A binder for this site on a gammaproteobacterial glutaredoxin has to accommodate two kinds of chemistry side by side: the rings of a tyrosine and a proline flanking a cysteine, and a helix bearing long, positively charged side chains.

Target sequence: MAKIEIYTKHYCPHCKAAKHTLKRLGLTYREIEVSDNPTRLNEMKNRSQRRTVPQIFVGDHHVGGNDDLVASIRSGNFEQILERQGITHNAK

Starting 93-residue minibinder: SPAAIAKRRFLRVVRRHYGRYVDMRKFEDFVDDLAEMPYSDEEKVEIMLDELDSIKRAANGGEDGDEGEEAAEARAEARRAFRRFLAQVRARR

Modelled complex:
């Protein structure tokens, strides 16, 4: 089971940017594409209490959208979350 | 403007090769937003190409489509045209 999950849509620059960031950190993730998929969209809304994409999770921890991901990386919080869950990543 | 001309040429390339998969109005909005994001031109090119690949894959039921020489050349043409567009966006300053 992938520990990192990201909800996305087509035509979403912030979704692509978030995926790019995760790839640069050497992280694997499961992409949950919600375009024309009301079941997956409702799943995202229930888990995140948000209506927009992207939404990023590490296990059950809700990171948020792309701006939240960037902020958590800058603060060091994202690295702490990854380390708590035993997820290997690239520094910097 | 040179940036507007380069964007039109890029979108024409996308319409020619990907128009049966792509909503061109949404894609234009996507590339306009992407062009202004704080990433390198190389990163923006990779993001744009990944978006085209993703849309094509979704239209083919999640299966990888034809990976032949024509598809590779279409992808390369889109890459070149988008690089030209991004270069003109940077040159506006």
């Amino acid at each position: 089971m992938a520990k990192i999950e990201i909800y996305t849509k087509h035509y979403c620059p912030h979704c692509k940017a978030a995926k790019h960031t995760l790839k640069r950190l050497g992280l694997t993730y499961r992409e949950i594409e919600v375009s024309d998929n009301p079941t997956r969209l409702n799943e995202m809304k229930n888990r995140s209490q948000r209506r927009t994409v992207p939404q990023i999770f590490v296990g059950d921890h809700h990171v948020g959208g792309n701006d939240d991901l960037v902020a958590s990386i800058r603060s060091g919080n994202f690295e702490q979350i990854l380390e708590r869950q035993g997820i290997t990543h690239n520094a910097k | 403007s040179p940036a507007a001309i380069a964007k039109r040429r890029f979108l024409r390339v996308v319409r020619r090769h990907y128009g049966r998969y792509v909503d061109m109005r949404k894609f234009e909005d996507f590339v306009d937003d992407l062009a202004e994001m704080p990433y390198s031109d190389e990163e923006k090119v990779e993001i744009m190409l990944d978006e085209l690949d993703s849309i094509k894959r979704a239209a083919n039921g999640g299966e990888d489509g034809d990976e032949g020489e024509e598809a590779a050349e279409a992808r390369a043409e889109a890459r070149r045209a988008f690089r030209r567009f991004l270069a003109q966006v940077r040159a506006r300053r």

All structures and binding effects are computed estimates, and none has been tested experimentally. At the start, binder helix 2 lies against target Y11, C12 and P13, while helix 3 runs past target R24, H20, K19 and K16 to the loop holding H10 and Y11. Each edit is made to the current lead, initially the starting design.

Round 1 makes I55H in helix 3, where the isoleucine rests against target H10 and Y11. The I55H form is predicted to grip the target about as tightly and is not retained. Histidine touches the same residues, which suggests that this contact does not require an aliphatic side chain.

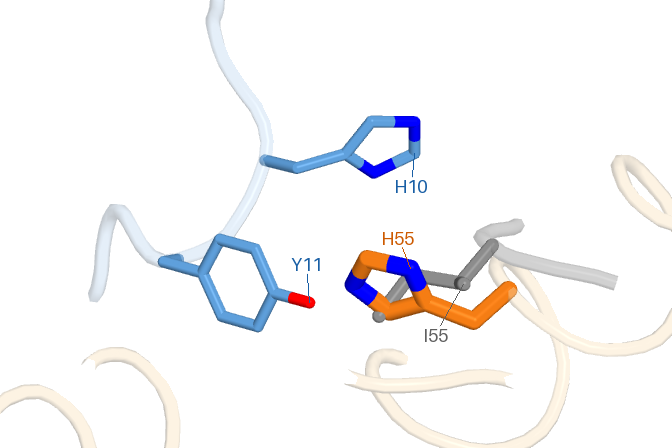
I55H beside target H10 and Y11, with the old side chain in gray, the new one in orange and target residues in blue. Each close-up shows one of several predicted models, with close polar atoms joined by dashes; the description keeps to bonds found in a majority of the models.

Round 2 makes S54D at a helix 3 serine that only grazes target H10 and K16. Modeling places S54D above the current lead, and it is carried forward. The aspartate forms salt bridges with target K16 and K19, so the gain probably comes from matching their positive charge.

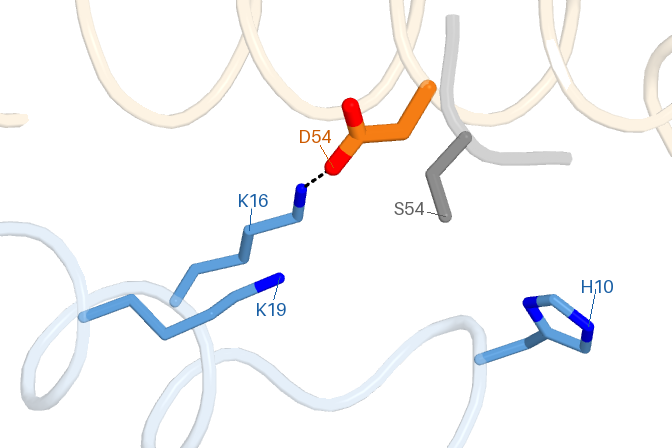
S54D with target H10, K16 and K19.

Round 3 makes L34D in helix 2, where the leucine lightly touches target P13. Predicted binding deteriorates, and the edit is dropped. The aspartate remains at the edge of P13, while binder F30 loses contact with target K16. A carboxylate is probably a poor neighbor for this nonpolar patch.

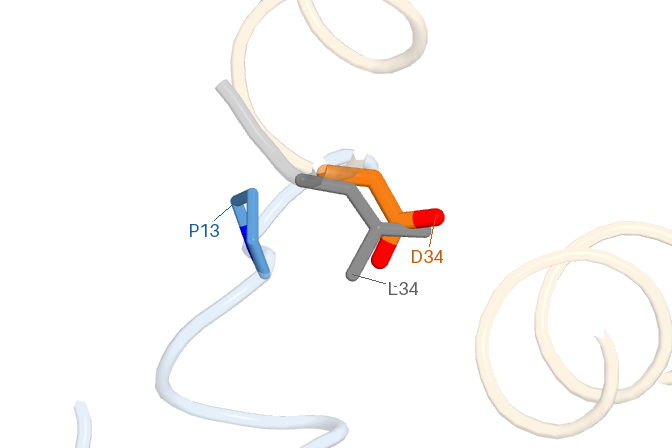
L34D with target P13.

Round 4 combines Y39W/D54A. Binder Y39, in a loop, contacts target A17 and hydrogen-bonds to N66, while binder D54 pairs with target K16 and K19. Applied to the current lead, the combination is expected to disfavor binding. Tryptophan keeps the A17 contact without the hydrogen bond, alanine gives up the salt bridges, and binder D23 and F30 lose some packing. The missing charge is a plausible cause, but the edits are not separated here.

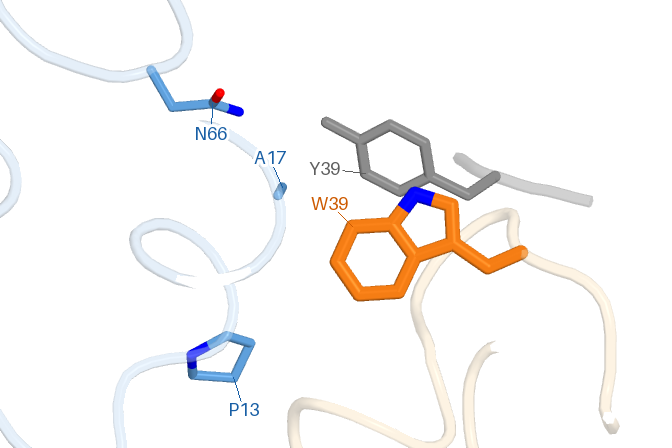
Y39W with target P13, A17 and N66.

Round 5 makes E51F in helix 3. The glutamate hydrogen-bonds to the backbone of target Y11, lies along target K16 and pairs with its charge. In predicted binding, E51F is neither a gain nor a loss, so E51 stays. Phenylalanine packs against both target residues, and binder I47 reaches target H20. This packing may offset the lost polar bonds, which include the bridge from binder D50 to K16.

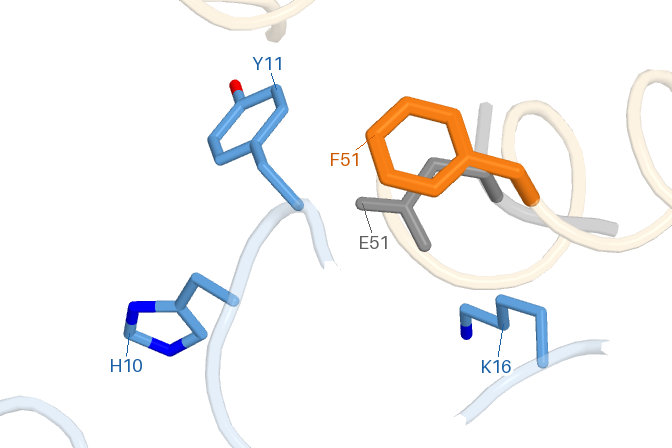
E51F with target H10, Y11 and K16.

Round 6 makes D54V, replacing the aspartate paired with target K16 and K19. The D54V form is modeled as gripping less tightly and is set aside. Valine only brushes target H10 and K16. Together with the serine and alanine variants, this points to a preference for negative charge here.

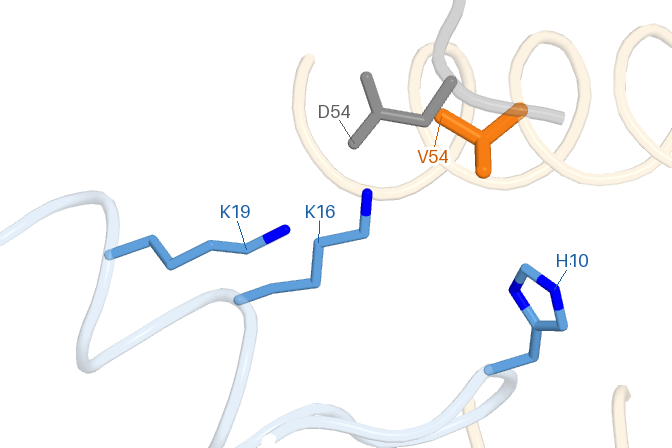
D54V with target H10, K16 and K19.

Round 7 combines A4G/G65D, in helix 1 and a loop respectively, where neither residue has lasting contact with the target. The calculation places the pair level with the current lead, which stands. The new residues also stay off the interface, the likely reason that little changes.

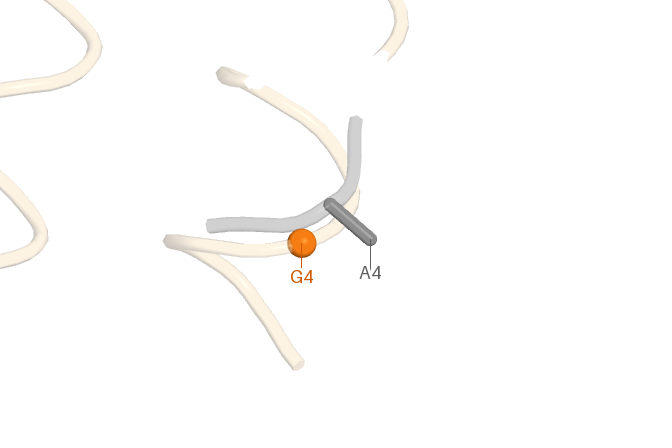
A4G, with no target residue near enough to be drawn.

Round 8 makes I55A, shortening a side chain that now leans on target Y11. Predicted binding holds steady, and isoleucine is kept. Alanine makes no consistent contact, but binder E51 now packs against Y11, perhaps making up the difference.

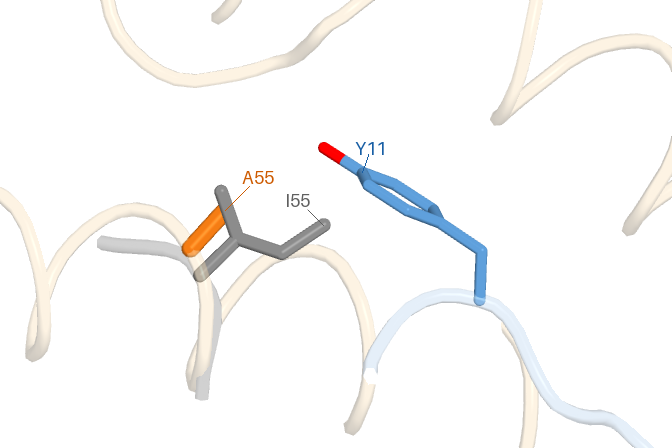
I55A with target Y11.

Round 9 combines D33E/I55H. Binder D33, in helix 2, scarcely reaches target P13, and binder I55 touches target Y11. The pair is predicted to favor binding and becomes the current lead. The longer glutamate settles against P13, histidine contacts target H10 and Y11, and binder D50 gains packing against target K16. Since I55H alone is neutral in round 1, added reach at position 33 is the likelier source, although the background differs and the edits may cooperate.

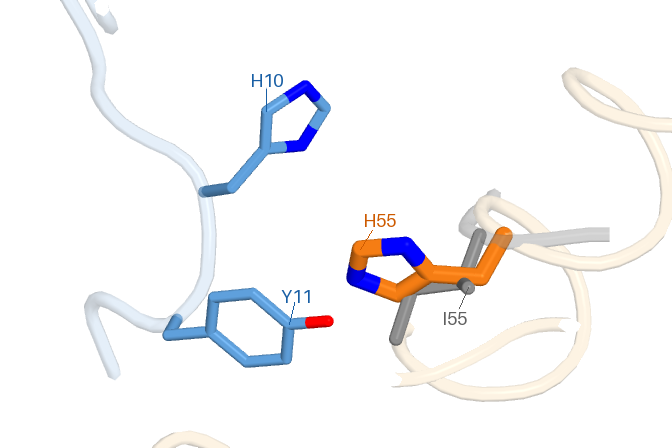
I55H with target H10 and Y11.

Round 10 combines E33N/I47T. Binder E33 lies against target P13, and I47, in helix 3, against target K16 and A17. In predicted binding, the pair is a large step backward. Asparagine hardly reaches the proline, and threonine keeps K16 but loses A17. Both edits remove nonpolar surface, which probably loosens the fit, though their shares of the loss are unknown.

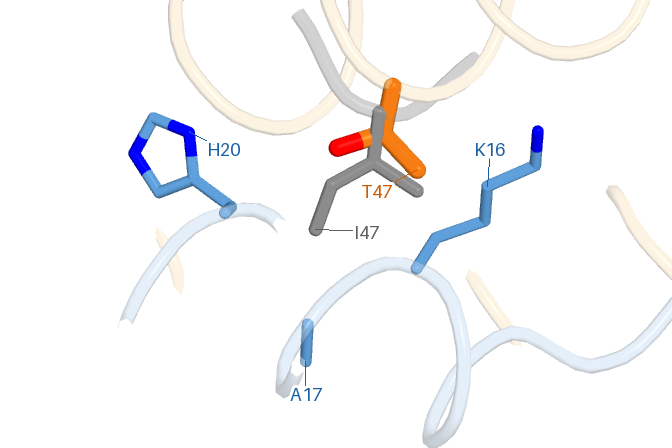
I47T with target K16, A17 and H20.

Round 11 makes F30R in helix 2, where the phenyl ring spans target Y11, C12, P13 and K16. The F30R form is predicted to grip far less tightly. Modeling yields no reliable placement on the target, so its contacts cannot be described. Arginine presumably replaces the ring poorly and would bring positive charge close to K16.

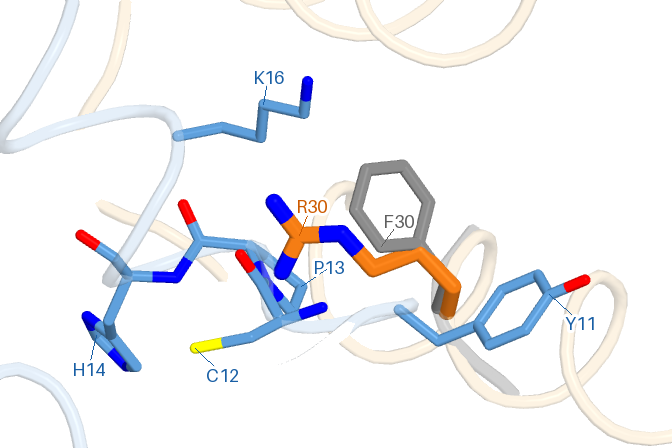
F30R laid onto the current lead's pose, with target Y11, C12, P13, H14 and K16.

Round 12 makes D50R at a helix 3 aspartate that both touches target K16 and forms a salt bridge with it. Modeling places D50R below the current lead. Arginine makes only glancing contact with target K16, K19, H20, K23 and Y29, and binder L34 loses its packing against target P13. The charge reversal likely turns attraction into repulsion among these lysines.

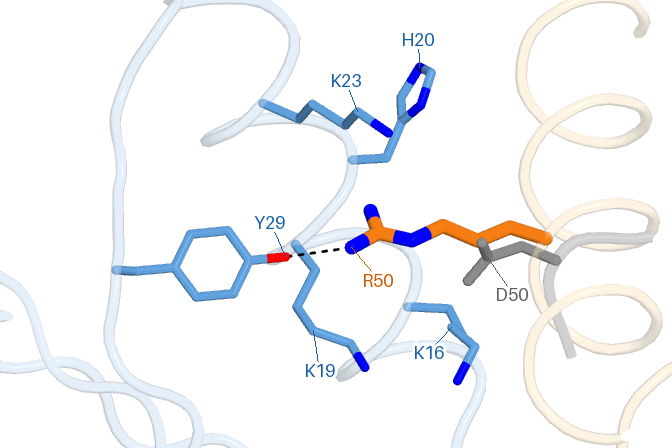
D50R with target K16, K19, H20, K23 and Y29.

Round 13 combines V22I/F30G. Binder V22, in a loop, skims target Y11, while binder F30 covers target Y11, C12, P13 and K16. Computed binding deteriorates sharply. Isoleucine stays as peripheral as valine, and glycine retains only a trace of contact with P13. Binder L34 and D50 also lose their hold on P13 and K16 respectively, although binder D54 regains a bridge to target K19. Loss of the ring is the probable cause, consistent with round 11, but an effect of V22I is not excluded.

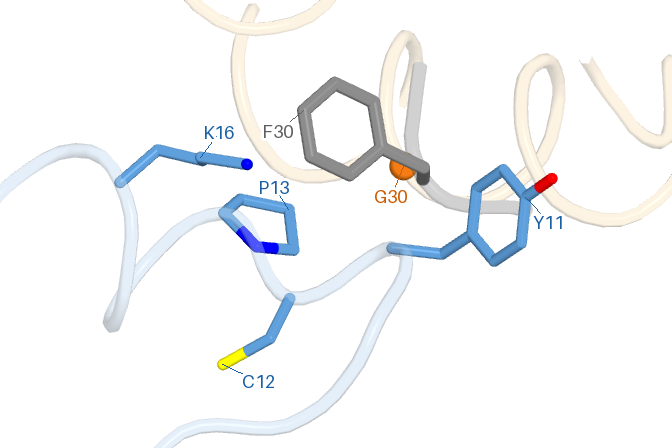
F30G with target Y11, C12, P13 and K16.

Round 14 makes E51V at the glutamate that links the target's Y11 backbone and K16. Applied to the current lead, E51V is expected to disfavor binding strongly. Valine packs only against Y11, and binder F30 and D50 lose their packing against K16; a new hydrogen bond from binder H55 to Y11 does not compensate. Phenylalanine also lacks the polar bonds yet is tolerated in round 5, so the difference may be that valine is too short to reach K16.

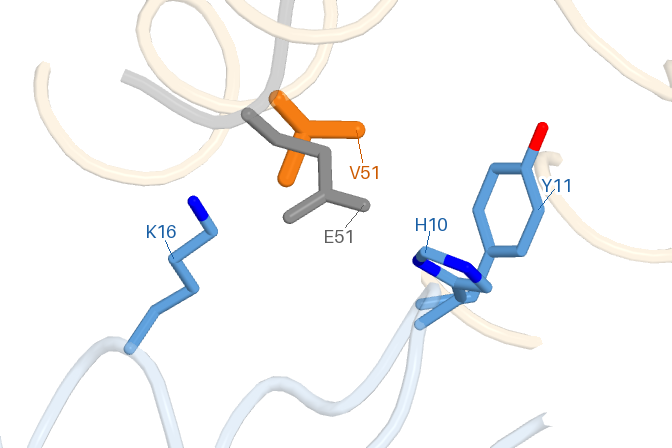
E51V with target H10, Y11 and K16.

Round 15 makes Y39I at the loop tyrosine that touches target A17 and hydrogen-bonds to N66. In predicted binding, Y39I is an improvement over the current lead and is carried forward. Isoleucine has no persistent target contact, and binder F30 loses contact with target K16. The contacts do not explain this gain.

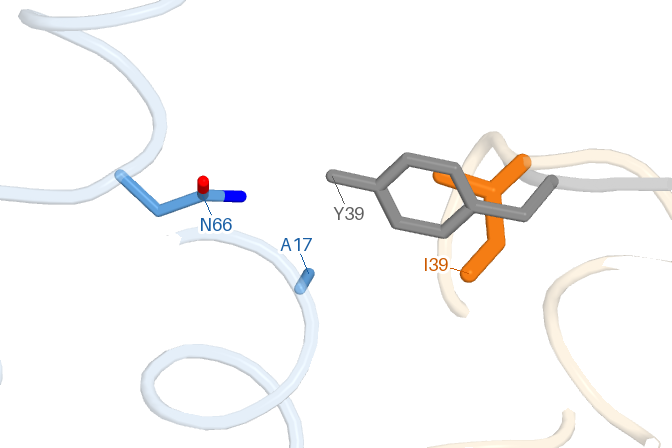
Y39I with target A17 and N66.

Round 16 makes E33L, where the glutamate rests on target P13 and now also hydrogen-bonds to target H14. The E33L form is predicted to grip about as tightly, so E33 stays. Leucine keeps the proline contact without the hydrogen bond, suggesting that reach matters more than charge here.

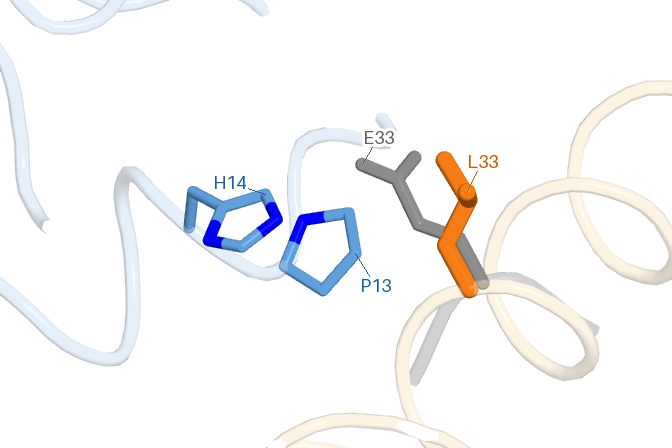
E33L with target P13 and H14.

The best design of the series is the round 15 variant, carrying D33E/Y39I/S54D/I55H. Its predicted binding is far better than that of the starting design, and its interface is modeled with confidence.

Final sequence: SPAAIAKRRFLRVVRRHYGRYVDMRKFEDFVDELAEMPISDEEKVEIMLDELDDHKRAANGGEDGDEGEEAAEARAEARRAFRRFLAQVRARR

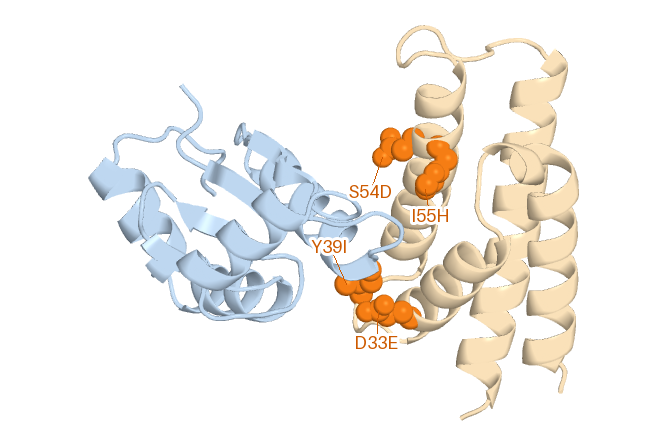
The final complex, with the target in pale blue, the binder in pale orange and the side chains that differ from the start as orange spheres.

For this target, the predictions favor a binder that covers the patch formed by Y11, C12 and P13 with nonpolar surface. The aromatic ring of binder F30 appears central, with K26 against target Y11 and with L34 and M37 around target P13. Binder position 33 is best filled by a side chain long enough to reach the proline, whether glutamate or leucine.

Along the target's basic helix, they favor acidic partners: binder D50, E51 and D54 around target K16, and binder E43 opposite target R24, with the hydrophobic I47 between them. Position 51 seems to need contact with K16, which either glutamate or phenylalanine supplies. Position 55 is permissive, and position 39 favors isoleucine over tyrosine for no evident interfacial reason. The predictions argue against removing the ring at binder position 30, placing an acid at 34, reversing the charge at 50, neutralizing 54, shortening 51 to valine, or making 33 and 47 small and polar together.